The site on this carrier domain-containing protein, from an unclassified Cellvibrio, poses a mixed chemical problem. Acidic and basic side chains lie among exposed leucines, valines and aromatic rings, spread over helices and loops. A binder has to cover the greasy groups without stripping water from charges that it leaves unpaired.

The target sequence, possibly one domain of the protein, is: MSDANVLTPINNRVQPDSVDGVSQRIFFHLKKRIDADYPDFTEPLRSDMSFDYIGLDSVSRVELVTDLANDFGIKLDPTAAYDFVTIGSLAEFVWSEISGTTLDLKKALGV

The starting binder is a nanobody (VHH): DVQLQASGGGSVQAGGSLRLSCVASQNIDSKDAFGWYRQVPGSQRERVALIVDSSTKYAGSVEGRFTISRDNAKNSIYLQMNNLKPEDSAVYYCRALTYGFYWGQGTQVTVSS

This is the structural model for those sequences.
Amino acid sequence: MSDANVLTPINNRVQPDSVDGVSQRIFFHLKKRIDADYPDFTEPLRSDMSFDYIGLDSVSRVELVTDLANDFGIKLDPTAAYDFVTIGSLAEFVWSEISGTTLDLKKALGV
Amino acid sequence: DVQLQASGGGSVQAGGSLRLSCVASQNIDSKDAFGWYRQVPGSQRERVALIVDSSTKYAGSVEGRFTISRDNAKNSIYLQMNNLKPEDSAVYYCRALTYGFYWGQGTQVTVSS
């Protein structure tokens, strides 16, 4: 068993099994964008960080949501990162769409 | 699915008040989440108020000055804006979260000094 088999294609398409799995996919996509477009942001990503704090612009938010929809094979409103404004809250929402579970809106929206 | 139409914008001097209204096209469930958002041209959209059931949350820049409320019998969500500042000038949008994320038309608020 080689590391190339572990690191490649089937795992990239596997549905997550938890909110944390969705968060890790968000971290992956954000890290790529930050490295490319926001080089001054050097903090390790955390679930409680907001997209405003990171400085993610409108295009990057739409692209993030589109990437997640494509990764998981689901439909998502491209503007979802304006309702779910932290990494963790977006992960809660996306997980509810993947799993069909009921989203606790008060918790996810911080109300 | 559910479409919301924002209205009630206008021009007002600093220190003034406005009340925005948002009417839903269909009956709204008390468990539904609703929000008011605003956007200045060239800037990102900002969430200013949320209501879920009877619970509310506000952006720090408007807390104490803005109040979101709902009237389920009229399928309406309101934003009472008091002590308005020039910084509050924006297009305001309302939306029902979880109903397809439709943004609809906004209503312009202009606060002059």

Residues are numbered sequentially along each chain, not by an antibody scheme. All structures and outcomes here are computed predictions, and none is an experimental measurement. Each design is made from the best one so far, the incumbent, and compared with it.

## Design 1: K31V/D53W

With K31V in CDR1 and D53W in CDR2, the nanobody ranks lower than the start. Both changes trade a charge for a hydrophobic side chain. Neither sequence is placed on the target with confidence, so contacts cannot explain the difference.

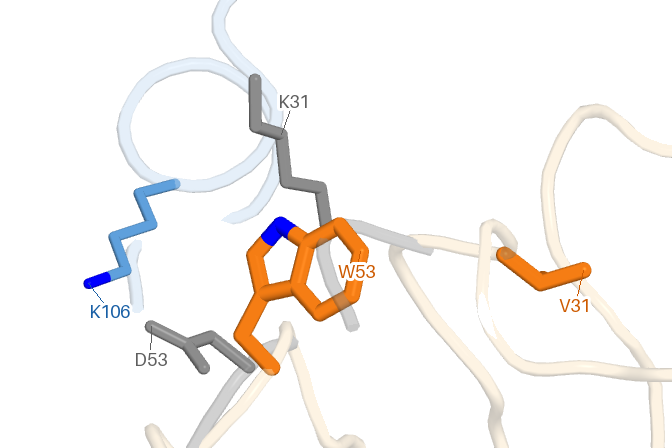
K31V/D53W is shown near target K106, with old side chains in gray, new ones in orange and the target in blue. The close-ups each come from a single predicted structure, whose polar contacts are dashed; some don't hold up in repeat predictions, and the text doesn't count them.

## Design 2: A33L/R95T

A33L/R95T underperforms in silico. It enlarges a small CDR1 side chain and removes a positive charge from CDR3. The binding mode is still uncertain, and the effects of the two changes cannot be separated.

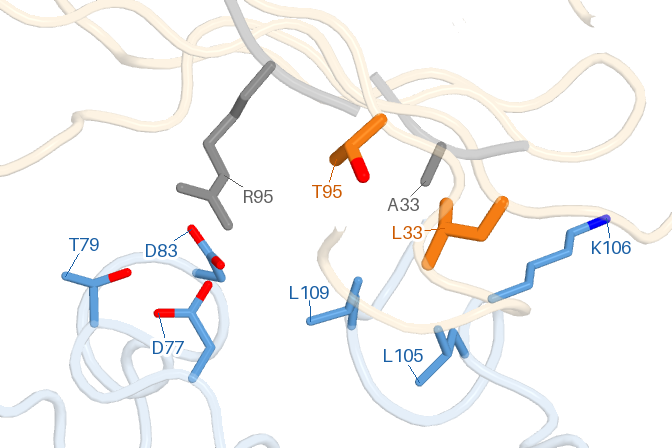
A33L/R95T is shown with target D77, T79, D83, L105, K106 and L109.

## Design 3: S55N/L97T

S55N/L97T comes out behind in the prediction. A hydroxyl in CDR2 becomes an amide, and a CDR3 leucine becomes a smaller, more polar threonine. There is again no dependable complex to interpret, and the start remains the incumbent.

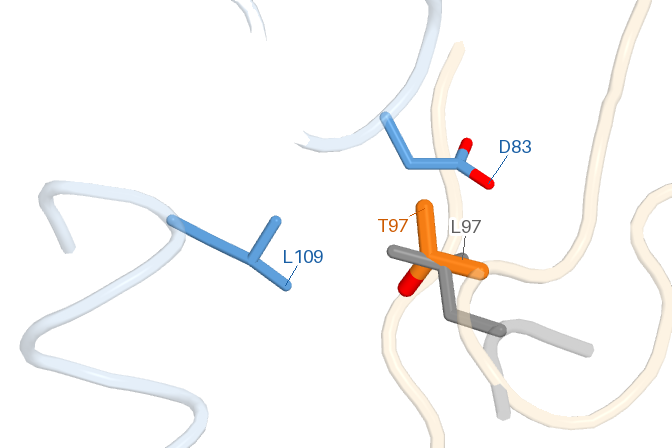
L97T is shown with target D83 and L109.

## Design 4: D29Y/S30D

D29Y/S30D ranks higher and becomes the incumbent. CDR1 gains an aromatic ring, and its negative charge moves along by one position. The model now settles on a binding mode, yet neither new residue keeps a steady contact with the target. The benefit may be indirect, perhaps through the shape of the loop.

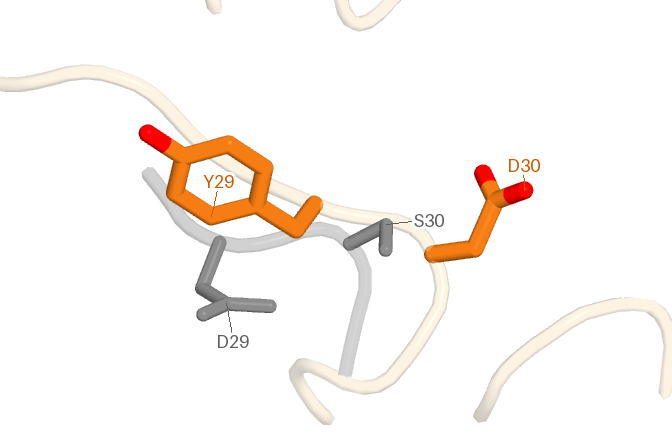
D29Y/S30D is shown with no target residue close enough to draw.

## Design 5: R95Y

R95Y, in CDR3, is predicted to diminish binding sharply. In the incumbent, R95 forms salt bridges with target D77 and D83, lies against the latter, and hydrogen-bonds to target T79. With tyrosine, the complex is no longer well defined. A neutral ring presumably cannot stand in for a cation between two carboxylates.

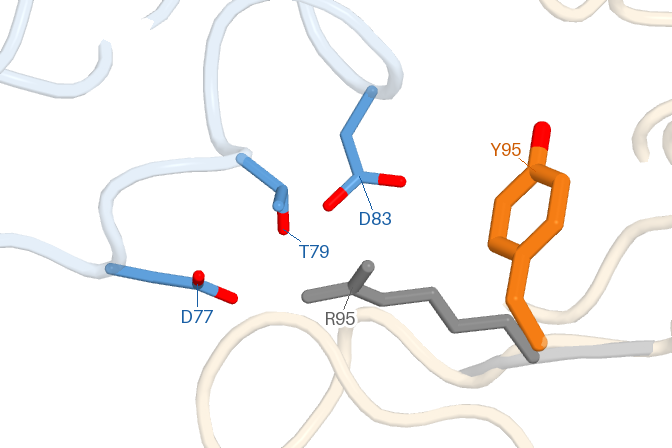
R95Y is laid onto the earlier design's pose, beside target D77, T79 and D83.

## Design 6: L97F/F101L

L97F/F101L, which swaps a leucine and a phenylalanine within CDR3, comes out far ahead in the prediction, and both changes are carried forward. Where L97 touched only target L109, F97 reaches target D83, F84, L105 and L109. The broader ring plausibly fills this largely hydrophobic patch more completely. F101 lay against target L76, D77 and P78, whereas L101 sits against target D77 and F93.

Other contacts shift too. Binder R47 gains a hydrogen bond to the backbone of target L109, and binder S55 gains one to target K106. Binder L50 leaves target L109, S55 leaves target V111, and binder D53 loses its salt bridge to target K106. This comparison cannot divide the credit between the two changes.

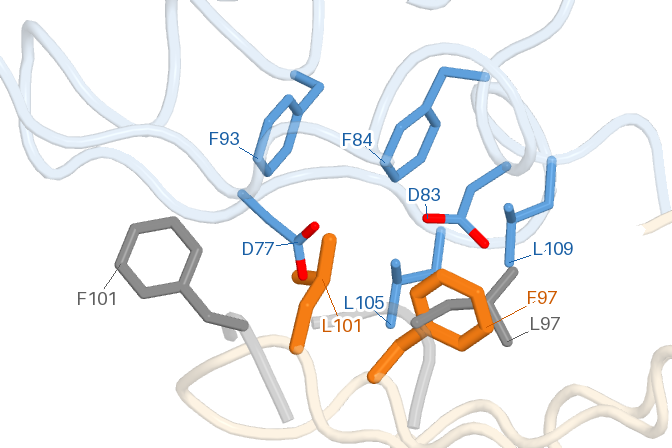
L97F/F101L is shown with the old binder laid onto the new pose, among target D77, D83, F84, F93, L105 and L109.

## Design 7: S55T

S55T ranks far lower than the new incumbent. The CDR2 serine hydrogen-bonds to target K106, and although threonine keeps a hydroxyl, the variant has no reliable placement. The added methyl may crowd the site or turn the hydroxyl away.

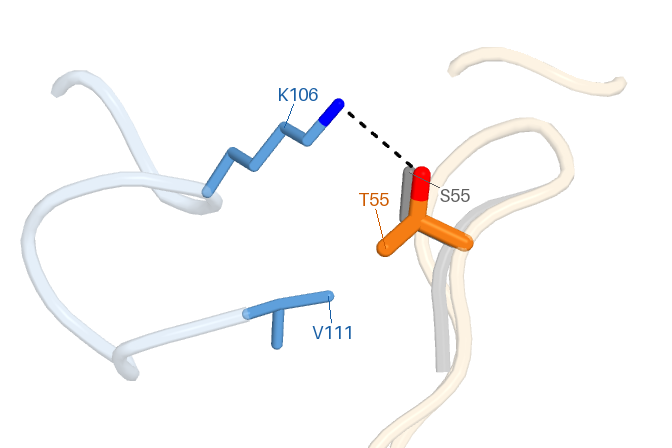
S55T is shown with target K106 and V111.

## Design 8: A33V/K57E

A33V/K57E is much less likely to bind, by the model. In the incumbent, A33 rests against target L105, and K57 in CDR2 against target V111. The variant cannot be docked with confidence. Extra bulk at 33, the charge reversal at 57, or both could be responsible.

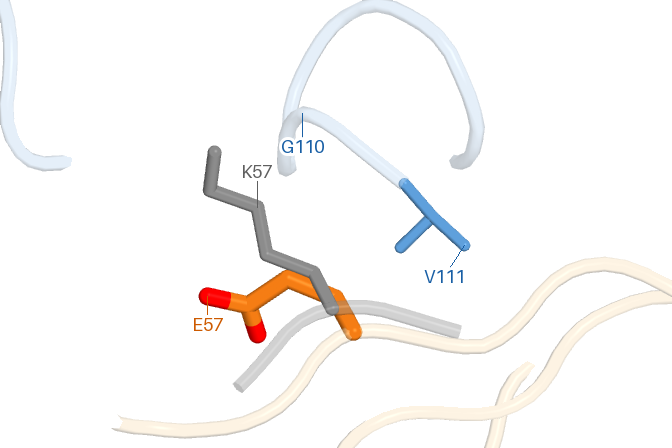
K57E is shown with target G110 and V111.

## Design 9: S55I/L101M

S55I/L101M underperforms badly in silico. Isoleucine cannot make the serine's hydrogen bond to target K106, and methionine puts a longer, more flexible chain where leucine meets target D77 and F93. Either could explain why no clear binding mode emerges.

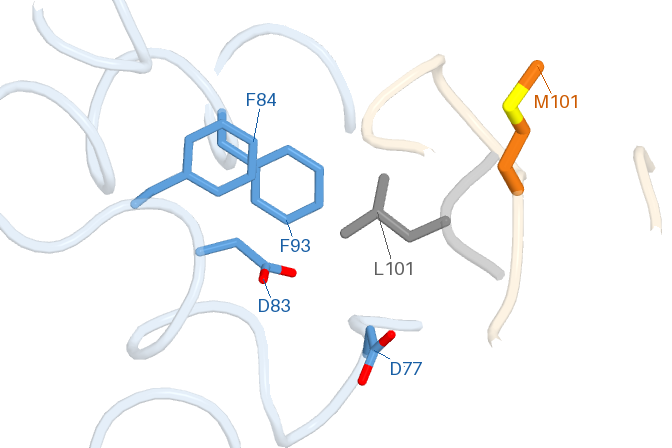
L101M is shown with target D77, D83, F84 and F93.

## Design 10: L101N

L101N is predicted to diminish binding greatly. Asparagine is close to leucine in shape but polar, and the model loses confidence in the complex. The leucine's contact with target F93 probably depends on a nonpolar surface, even with target D77 alongside.

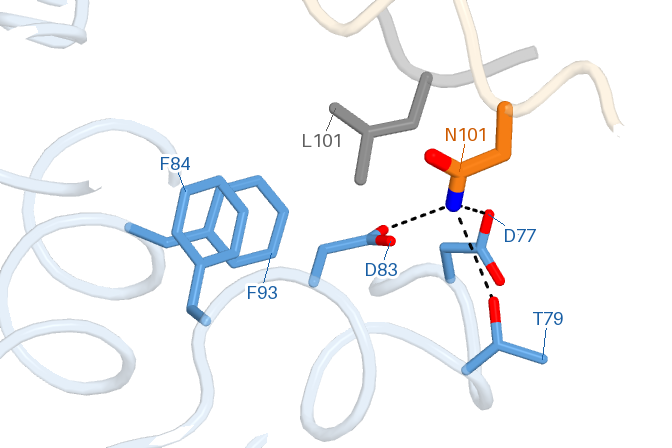
L101N is shown with target D77, T79, D83, F84 and F93.

## Design 11: F97Y/L101I

F97Y/L101I comes out far behind in the prediction. It adds a hydroxyl to the ring that meets target F84, L105 and L109, and moves the branch point of the side chain that meets target F93. Both changes are conservative, yet together they leave the nanobody's position unresolved.

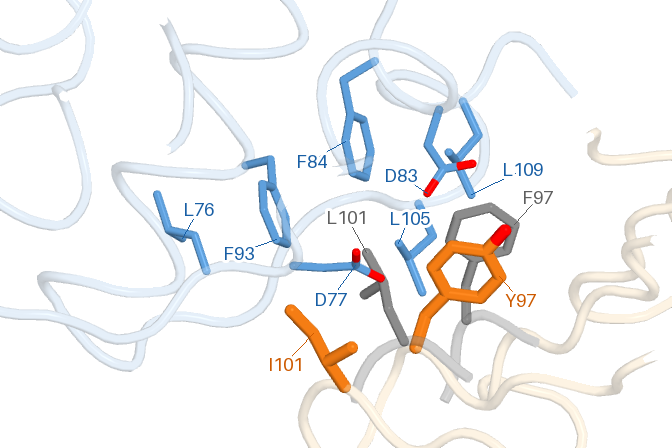
F97Y/L101I is shown with target L76, D77, D83, F84, F93, L105 and L109.

## Design 12: A33V

A33V on its own ranks far lower. Alanine already touches target L105, so valine's additional methyl groups probably lack room, and no trustworthy complex results. This change would suffice to explain design 8, which leaves the effect of K57E unknown.

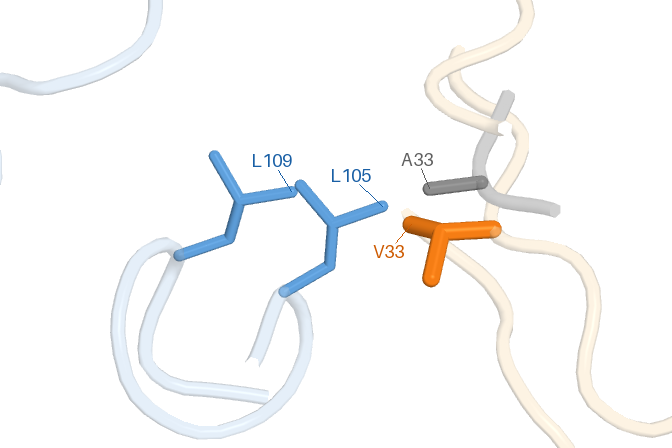
A33V is shown with target L105 and L109.

## Design 13: S55T/L101I

S55T/L101I is far less likely to bind, by the model. It introduces beta-branched residues at the positions facing target K106 and F93, and the binding mode becomes uncertain. Since S55T is very costly alone, this says little about isoleucine at 101.

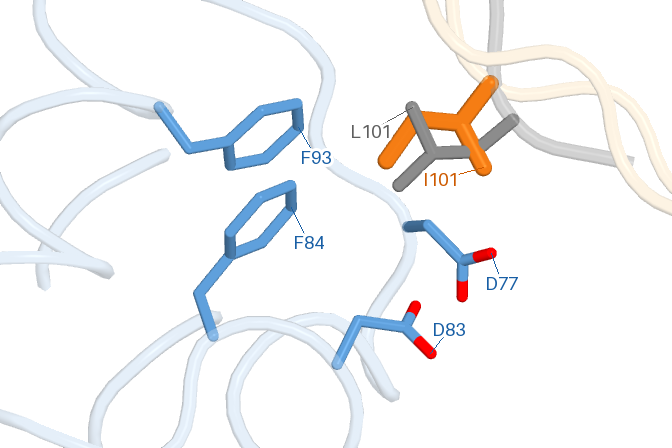
L101I is shown with target D77, D83, F84 and F93.

## Design 14: L50I/F97L

L50I/F97L underperforms in silico by a wide margin. Here the complex remains interpretable. L97 keeps target D83 and L109 but loses F84 and L105, while I50 in CDR2 retains the contact with target V111 and adds L109.

Elsewhere, binder Q44 and R45 pick up target Y82, and binder D53 regains its salt bridge to target K106. Binder A33, S55 and K57 lose their respective contacts with target L105, K106 and V111. The missing ring is a plausible cause of the drop, though L50I may share the blame.

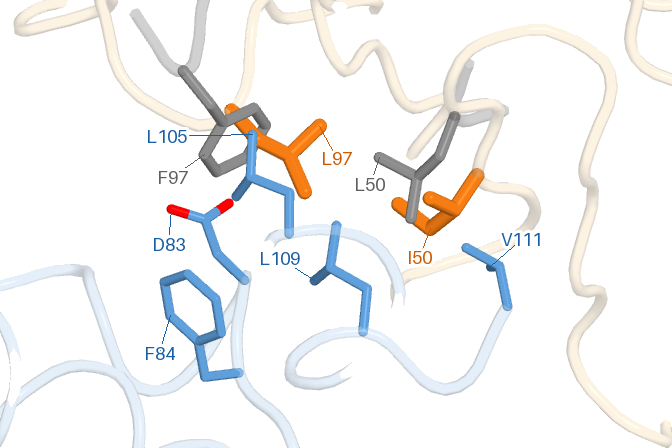
L50I/F97L is shown with target D83, F84, L105, L109 and V111.

## Design 15: F97Y

F97Y alone is predicted to diminish binding steeply. A single added hydroxyl is enough to unsettle the modelled complex. The space among target D83, F84, L105 and L109 may be too tight for it, or may bury it without a well-placed partner.

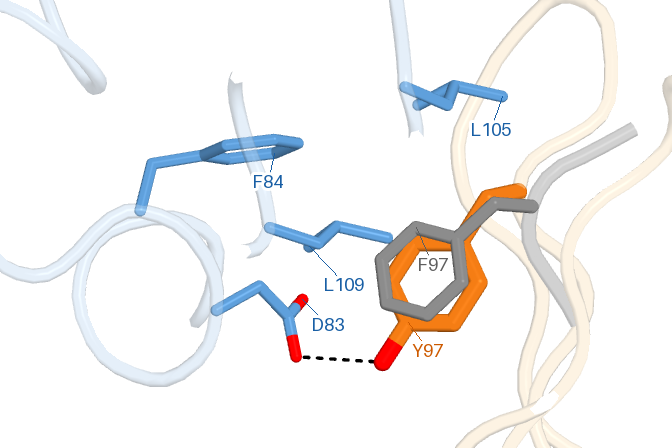
F97Y is shown with target D83, F84, L105 and L109.

## Design 16: L101F

L101F, a return to the starting residue, ranks far lower. The leucine's fit against target D77 and F93 gives way to an ill-defined complex. Leucine therefore matters in its own right when F97 is present, perhaps because this arrangement has no room for a second ring.

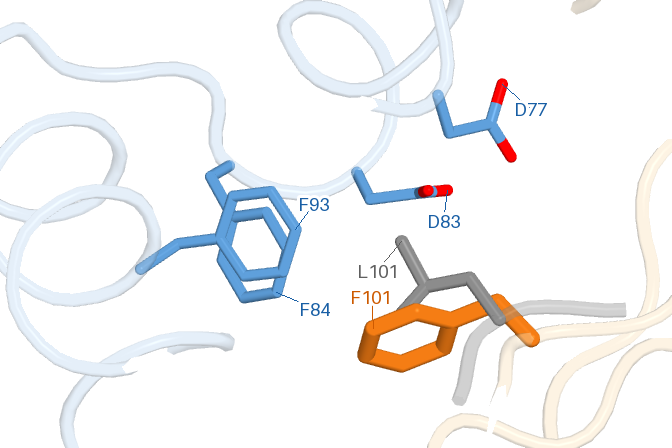
L101F is shown with target D77, D83, F84 and F93.

## Design 17: R95N

R95N comes out far behind in the prediction. Asparagine can form hydrogen bonds, but it lacks the charge and length with which arginine engages target D77, T79 and D83. As with tyrosine, the model finds no convincing placement, which suggests that this spot needs a long cation.

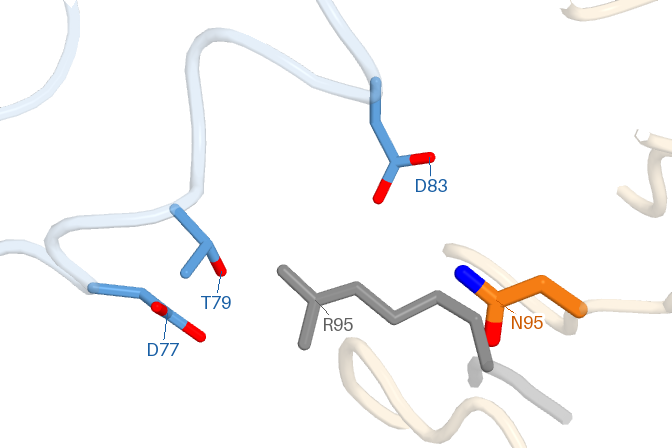
R95N is shown with target D77, T79 and D83.

## Design 18: A33G

A33G is predicted to boost binding and is kept. Glycine only grazes target L105, where alanine rested against it, and binder D53 recovers its salt bridge to target K106. Removing the methyl may let the neighboring loops settle more favorably, a reading consistent with valine's poor result here.

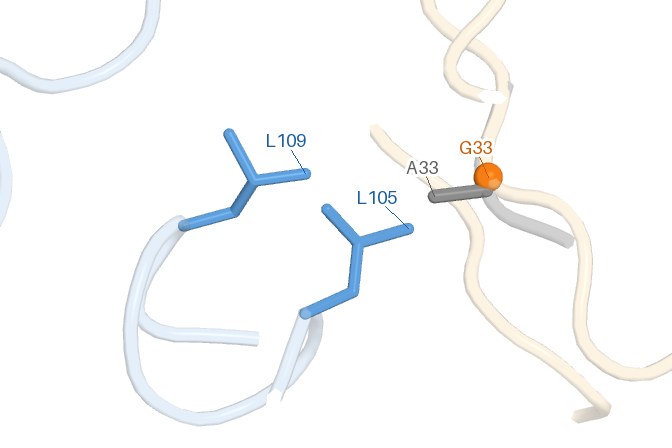
A33G is shown with target L105 and L109.

## The resulting nanobody

Design 18 is the best overall. It carries D29Y/S30D/A33G/L97F/F101L, ranks far higher than the start and has a confidently predicted interface.

Its sequence is: DVQLQASGGGSVQAGGSLRLSCVASQNIYDKDGFGWYRQVPGSQRERVALIVDSSTKYAGSVEGRFTISRDNAKNSIYLQMNNLKPEDSAVYYCRAFTYGLYWGQGTQVTVSS

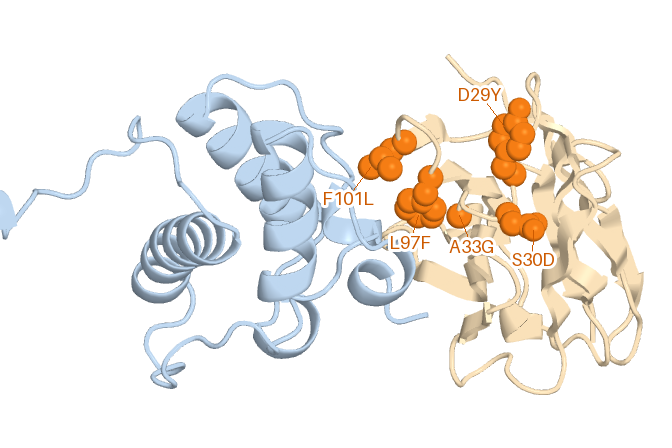
The whole final complex is shown with the target in pale blue, the binder in pale orange and the side chains that differ from the start as orange spheres.

## What this target wants

The predictions favor a CDR3 that answers both the charged and the greasy parts of the site. Arginine at 95 pairs with target D77 and D83 and hydrogen-bonds to T79. Phenylalanine at 97 covers target D83, F84, L105 and L109, and leucine at 101 fits against target D77 and F93. In CDR1, position 33 does best with no side chain, while Y29 and D30 are favored as a pair for reasons the contacts do not reveal.

CDR2 holds the target's C-terminal end. Binder L50, V52 and K57 lie against target V111, V52 also meets target L105 and K106, and binder D53 pairs with that lysine. The framework adds hydrogen bonds, from Y37 to target D83, Q44 to target R61, R47 to the backbone of target D83 and L109, and W103 to target T79. These framework positions are never varied, so their importance is untested.

The predictions argue against a neutral residue at binder position 95, tyrosine at 97, asparagine or a second phenylalanine at 101, added bulk at 33, and threonine in place of serine at 55. They favor paired charges beside closely fitted nonpolar side chains, at a site where even one extra methyl or hydroxyl can carry a large predicted cost.